Q: The target is the crossover junction endodeoxyribonuclease RuvC from Planctomycetota.

Target sequence: MRILGIDPGLRRTGYACVKINARGGEPTLVEAGVLRIATTGPLHARLLQIRTELLEVLADLKPDHAAVETLFSHVKHAQTAIIMGHARGVLLTTMAEKKLLITEFAPKEVKRAVTGNGNATKEQVRRAVMAQCGLRTLKGPHDASDAIAIALTAARRLALDSTSR

Starting minibinder: PPLTPEERARRIFDAYFAIGPFAQRRLREVLKEEGFTDADVERYIRQFEEEDERDPGRYLRDR

Here is the predicted structure of the unmutated complex.
Amino acid sequence: MRILGIDPGLRRTGYACVKINARGGEPTLVEAGVLRIATTGPLHARLLQIRTELLEVLADLKPDHAAVETLFSHVKHAQTAIIMGHARGVLLTTMAEKKLLITEFAPKEVKRAVTGNGNATKEQVRRAVMAQCGLRTLKGPHDASDAIAIALTAARRLALDSTSR
Amino acid sequence: PPLTPEERARRIFDAYFAIGPFAQRRLREVLKEEGFTDADVERYIRQFEEEDERDPGRYLRDR
């Protein structure tokens, strides 16, 4: 079973794919990367590129499930929240069209699932992700670690559900 | 002043993380779309990976 975690953004959207065993055990990181997004041009063209890039990811990685954070951020800039909403909407509709089962998590749920602390800092999340995936380095600010954290959260939710039934 | 080719390649390399074969191919595609030859792409990626191995804390200081 493969689970795709998505961290939406119009400037940069991170993705991570994890695999879980039918017998249980820790999830395995399969892939992690960034969608190619045009830095210039009209909004509708940039949104189309997000869709096109996601379709390529889905075709190659063939996930069974998708996970995304809920958009309940109190961002300081309303325009930033609106732009993230555009990107998130395109990602959600594309995954729904492809019949992926989509689960949403609150940011505190993701933090608690990977660190044990719902108020963990971004750096604490990054370190927990690296430890759990056996990564020696993880480039960039926190975009990669956020996508991986979302995927790991969904993997653990599905593992608990299967053992309870 | 405009960025050198190496500086442009480095910024792209830093902006794209790539774990796994699919993501590695996508990084190379982005560099080629920016006008780098196949040979330059592989040379720059090897160079940047070696530089990061020598200075693994670079990403933490670049704030």

A: Every structure and outcome here is predicted, not measured.

Q: True or false: the binder edit A15E weakens predicted binding.

A: False; it tightens it, and this variant becomes the baseline. Ala15, in the binder's first helix, only grazes target Arg12 and Val34. Glutamate rests against Arg12, probably helped by its length and opposite charge.

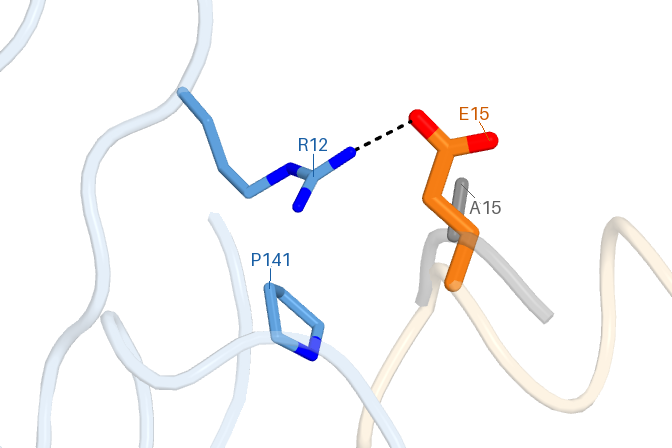
A15E near target Arg12 and Pro141, with the old side chain gray, the new one orange and target residues blue. Each close-up shows one of several predicted models, with close polar atoms joined by dashes; the discussion ignores those that don't recur across predictions.

Q: Does A23M/R25I/R63N improve predicted binding?

A: No, it is a large regression, with no reliable pose. In the baseline's second helix, Ala23 makes a backbone hydrogen bond to target Glu31, and Arg25 a salt bridge with target Asp60. Crowding the first or losing the second may outweigh removing binder Arg63's positive charge near target Arg126.

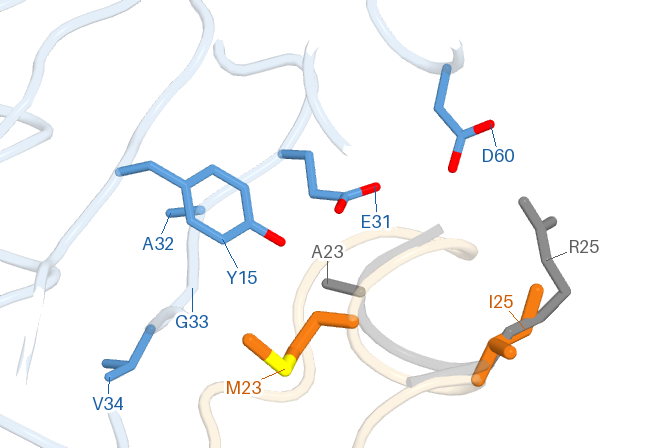
A23M and R25I near target Glu31 and Asp60.

Q: Is F13S/E15I/R25K harmful or helpful to the modelled complex?

A: Very harmful; the binder cannot be placed reliably. Binder Phe13 and Glu15 had touched target Lys139 and Arg12, respectively. Lysine keeps position 25's charge, so the other edits seem likelier causes.

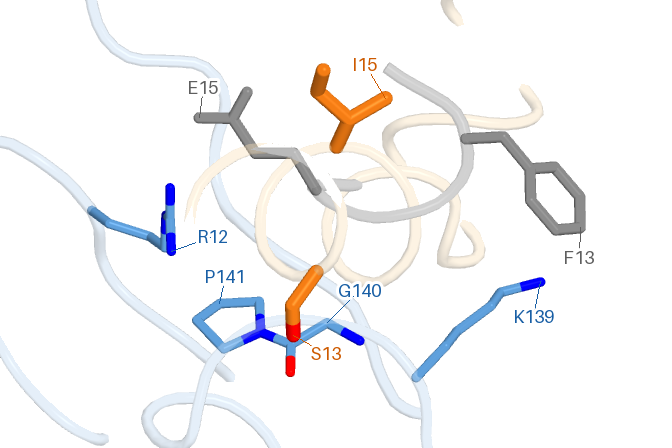
E15I and F13S laid onto the earlier pose, near target Arg12 and Lys139.

Q: True or false: E29R is predicted to bind less tightly than the baseline.

A: False; it is roughly equal and is not kept. This second-helix position trades a salt bridge with target Arg36 for bridges with target Glu53 and Glu56, apparently an even exchange.

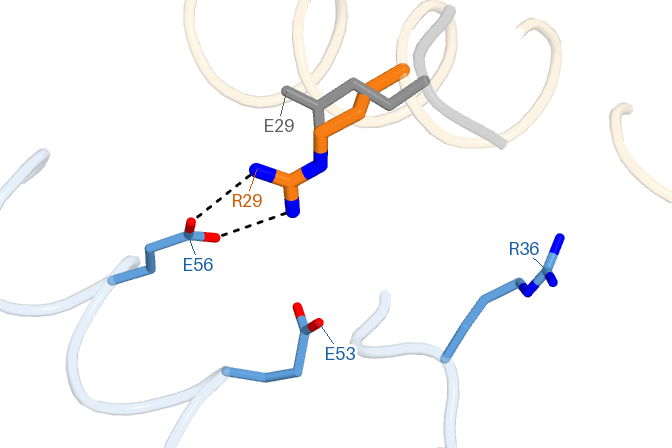
E29R near target Arg36, Glu53 and Glu56.

Q: Does E29V represent an improvement?

A: No, a predicted regression. Valine gives up the bridge to target Arg36 and, unlike arginine, finds no replacement. The position seems to need a charged partner.

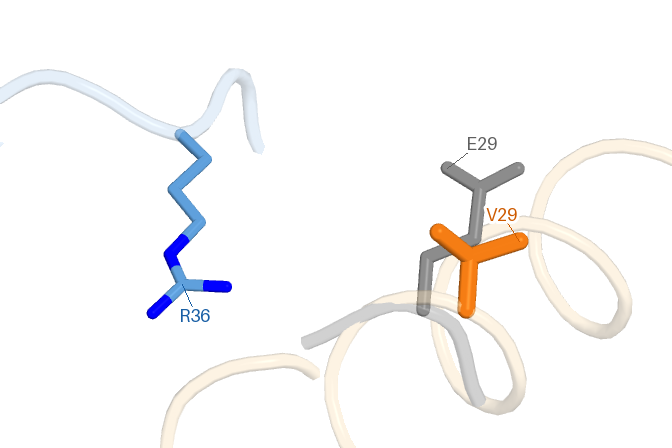
E29V beside target Arg36.

Q: Is G57D harmful or helpful?

A: Neither in the prediction, so the baseline stays. Neither glycine nor aspartate makes lasting target contact from this spot in the binder's fourth helix.

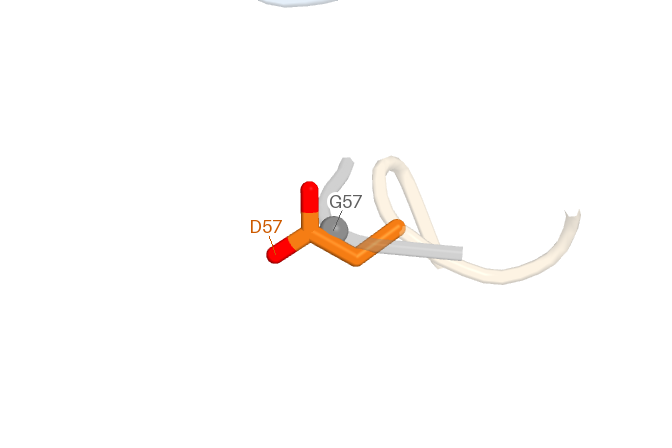
G57D, with no target residue close enough to draw.

Q: True or false: Y16K/I19R/E33D lowers computed affinity.

A: True, sharply, and no dependable pose remains. In the baseline, loop residue Ile19 nestles against target Leu29, Ala32 and Leu135, a nonpolar patch that probably suits arginine poorly. Binder Tyr16 and Glu33 both engage target Arg36, however, so the blame may be shared.

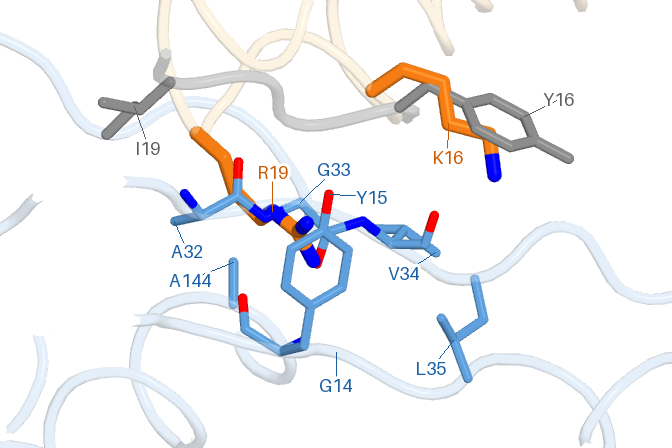
I19R and Y16K laid onto the earlier pose, near target Ala32 and Val34.

Q: Does D55N improve predicted binding?

A: No, it is neither better nor worse, and is dropped. Charged or neutral, this binder loop residue has no stable partner on the target.

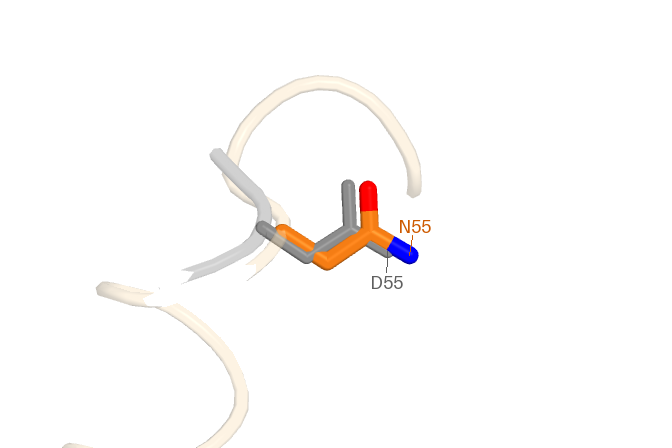
D55N, with no target residue in range.

Q: Is F17P/Q24R/R61D harmful or helpful?

A: Helpful to predicted binding, and all three edits join the baseline. In the binder's loop, Phe17 touched target Ala32, Leu138, Lys139 and Ala144; proline touches Val34 and Ala144, and may stiffen the loop. Position 24 stays out of contact. Previously unengaged, position 61 gains a backbone hydrogen bond to target Arg127, although its aspartate sits near the like-charged target Glu123. No single edit can take the credit.

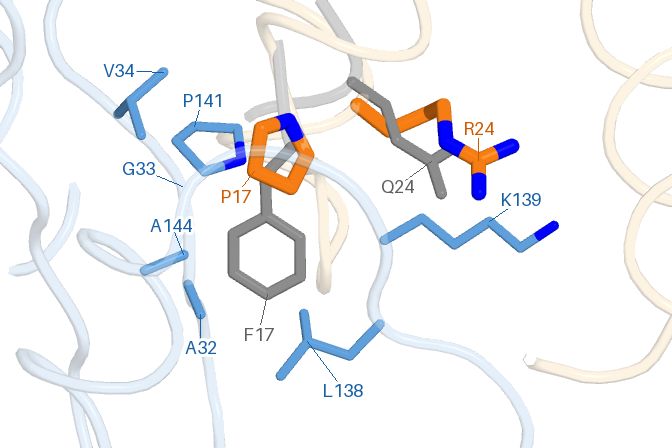
F17P and Q24R, with target Val34, Leu138, Lys139 and Ala144.

Q: True or false: G57D weakens predicted binding on this baseline.

A: False; it is roughly equal, so glycine stays. Position 57 still forms no persistent contact.

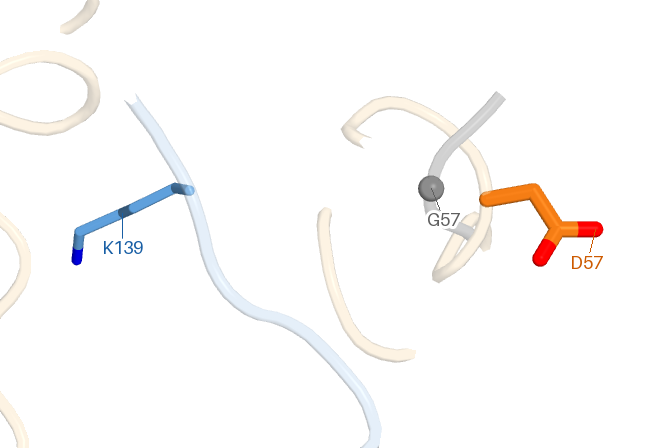
G57D with target Lys139.

Q: Does A9N/E15F/F22D improve the modelled complex?

A: No, it is far worse, with no trustworthy pose. Binder Ala9 had no steady contact, but Glu15 formed a salt bridge with target Arg12, which phenylalanine cannot do. Binder Phe22 lay against target Tyr15, Val57 and Leu61, amid Glu31, Glu56 and Asp60. Aspartate there plausibly sacrifices packing and adds repulsion.

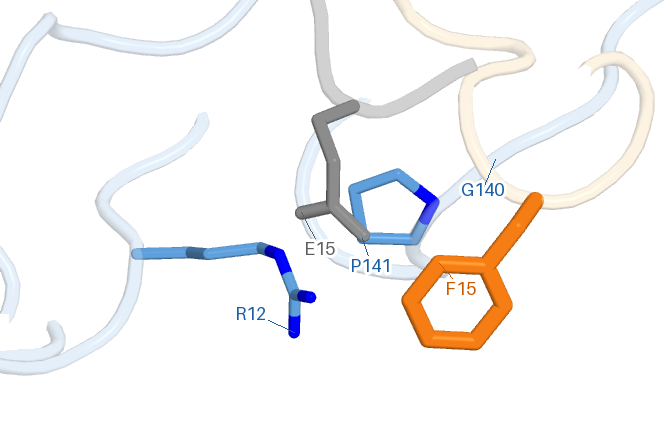
E15F laid onto the earlier pose, near target Arg12 and Pro141.

Q: Is P21E/A23L/E33D harmful or helpful?

A: Very harmful to the predicted complex, whose arrangement becomes uncertain. Binder Pro21 and Ala23 sat by target Glu31, where extra negative charge or bulk may fit badly. Shortening binder Glu33 could also break its bridge to target Arg36.

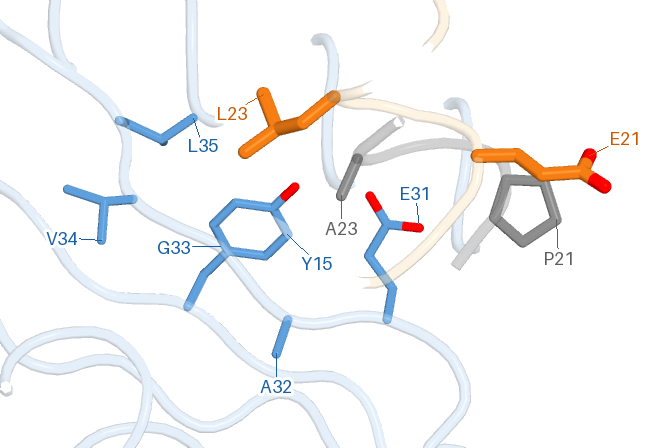
A23L and P21E near target Tyr15 and Glu31.

Q: True or false: the binder's E53K edit loosens predicted binding.

A: False; it is about the same and is not kept. The third helix loses a salt bridge with target Arg136 and lysine finds no partner, suggesting that this bridge contributes little.

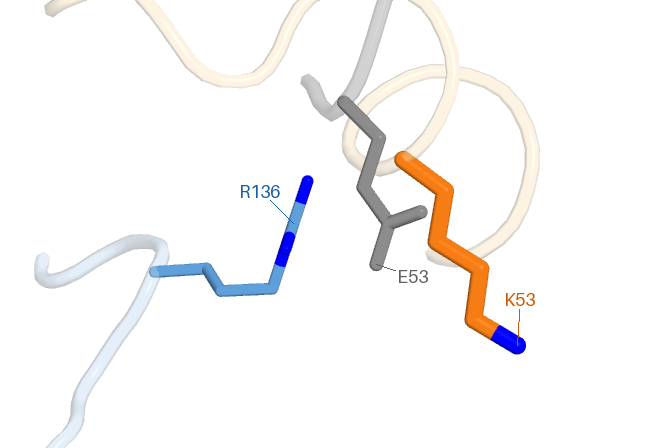
E53K beside target Arg136.

Q: Does E29R improve on the present baseline?

A: Yes, it is a large predicted improvement and is carried forward. Binder Glu29 now only brushes target Arg36, whereas arginine bridges to target Glu53 and Glu56. At the earlier step, the same edit cost an existing salt bridge; here there is little to give up, which may explain the difference. Binder Glu15 and Tyr16 also gain packing against target Arg12.

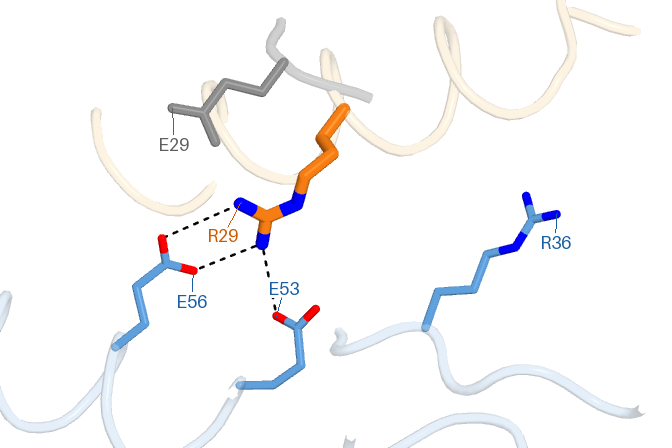
E29R with target Arg36, Glu53 and Glu56.

Q: Is P17M harmful or helpful?

A: Very harmful to predicted binding. Proline touches target Val34 and Leu138, while methionine reaches Leu138, Lys139, Gly140 and Ala144. But neighboring binder Tyr16 loses its contacts with target Arg12 and Val34, so proline's value may lie in shaping the loop.

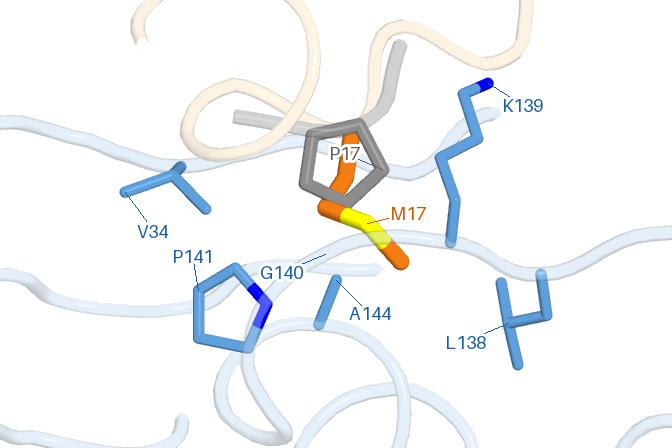
P17M among target Val34, Leu138, Lys139 and Ala144.

Q: True or false: D55N now reduces expected affinity.

A: False; it is roughly unchanged, and aspartate stays. Again, neither side chain holds on to the target.

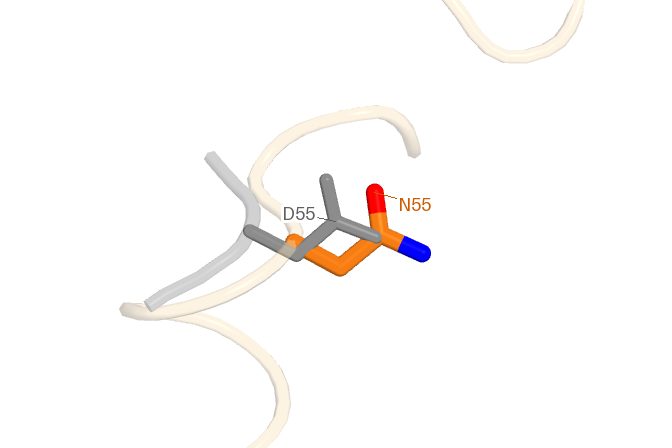
D55N, with no target residue near enough to show.

Q: Does A23I/R26Q/Y59F represent an improvement?

A: No, predicted binding is far worse and the pose shifts. Binder Arg26 bridged to target Glu31, Glu56 and Asp60 and hydrogen-bonded to target Tyr15; glutamine keeps none of this. Binder Phe59 retains target Lys139 but loses Arg127 and Thr137, while Ile23 preserves alanine's contacts with target Glu31. Losing Arg26 is a plausible cause, though this step does not isolate it.

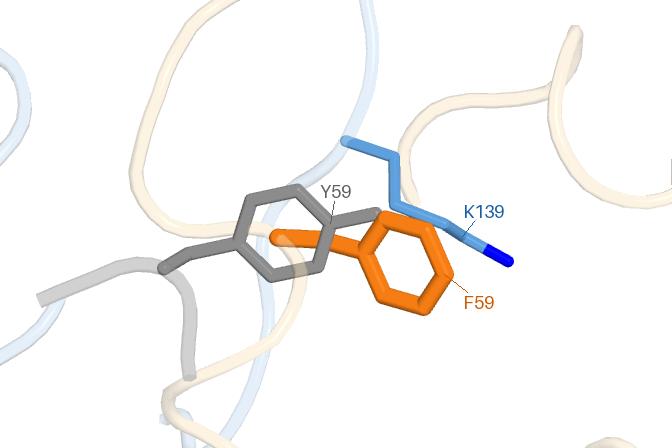
Y59F near target Lys139, with the old binder laid onto the new pose.

Q: Is G57D harmful or helpful with Arg29 in place?

A: Neither; it is predicted to be roughly neutral and is left out. The position remains unengaged with either residue.

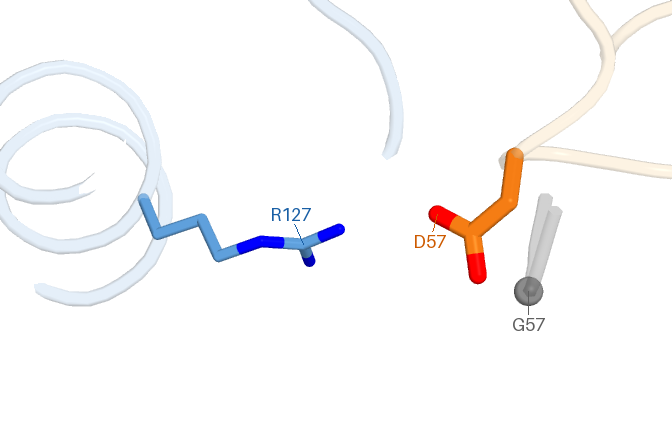
G57D near target Arg127, with the old binder laid onto the new pose.

Q: Which design is best overall?

A: The one carrying A15E/F17P/Q24R/E29R/R61D. It is predicted to bind far better than the start, with a confidently modelled interface.

Final sequence: PPLTPEERARRIFDEYPAIGPFARRRLRRVLKEEGFTDADVERYIRQFEEEDERDPGRYLDDR

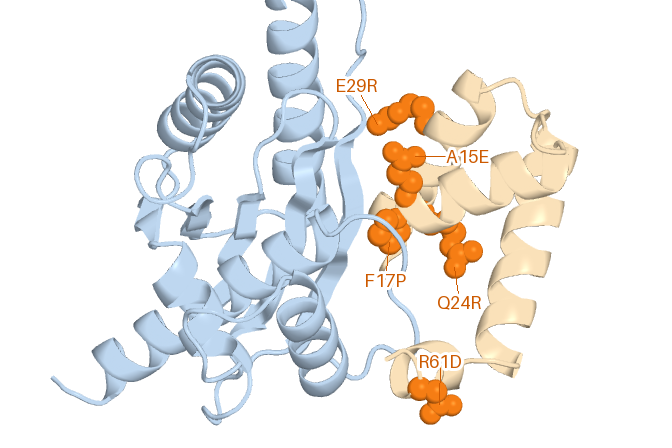
The final complex, with the target pale blue, the binder pale orange and side chains that differ from the start as orange spheres.

Q: What does this target want from a binder?

A: The predictions favor arginines at binder positions 25, 26 and 29, facing the target's acidic Glu31, Glu53, Glu56 and Asp60, and glutamate at 15, facing target Arg11 and Arg12. Between these charged regions, they favor nonpolar packing from binder Tyr16, Pro17, Ile19 and Phe22, with backbone hydrogen bonds to target Glu31 and Ala32. Single edits support the choices at 15, 17 and 29; the rest are inferred from contacts and combined edits.

They argue against methionine at 17 and valine at 29 and, less certainly, against charge at 19 or 22 and bulk at 23. The edits tried at binder positions 53, 55 and 57 make little predicted difference.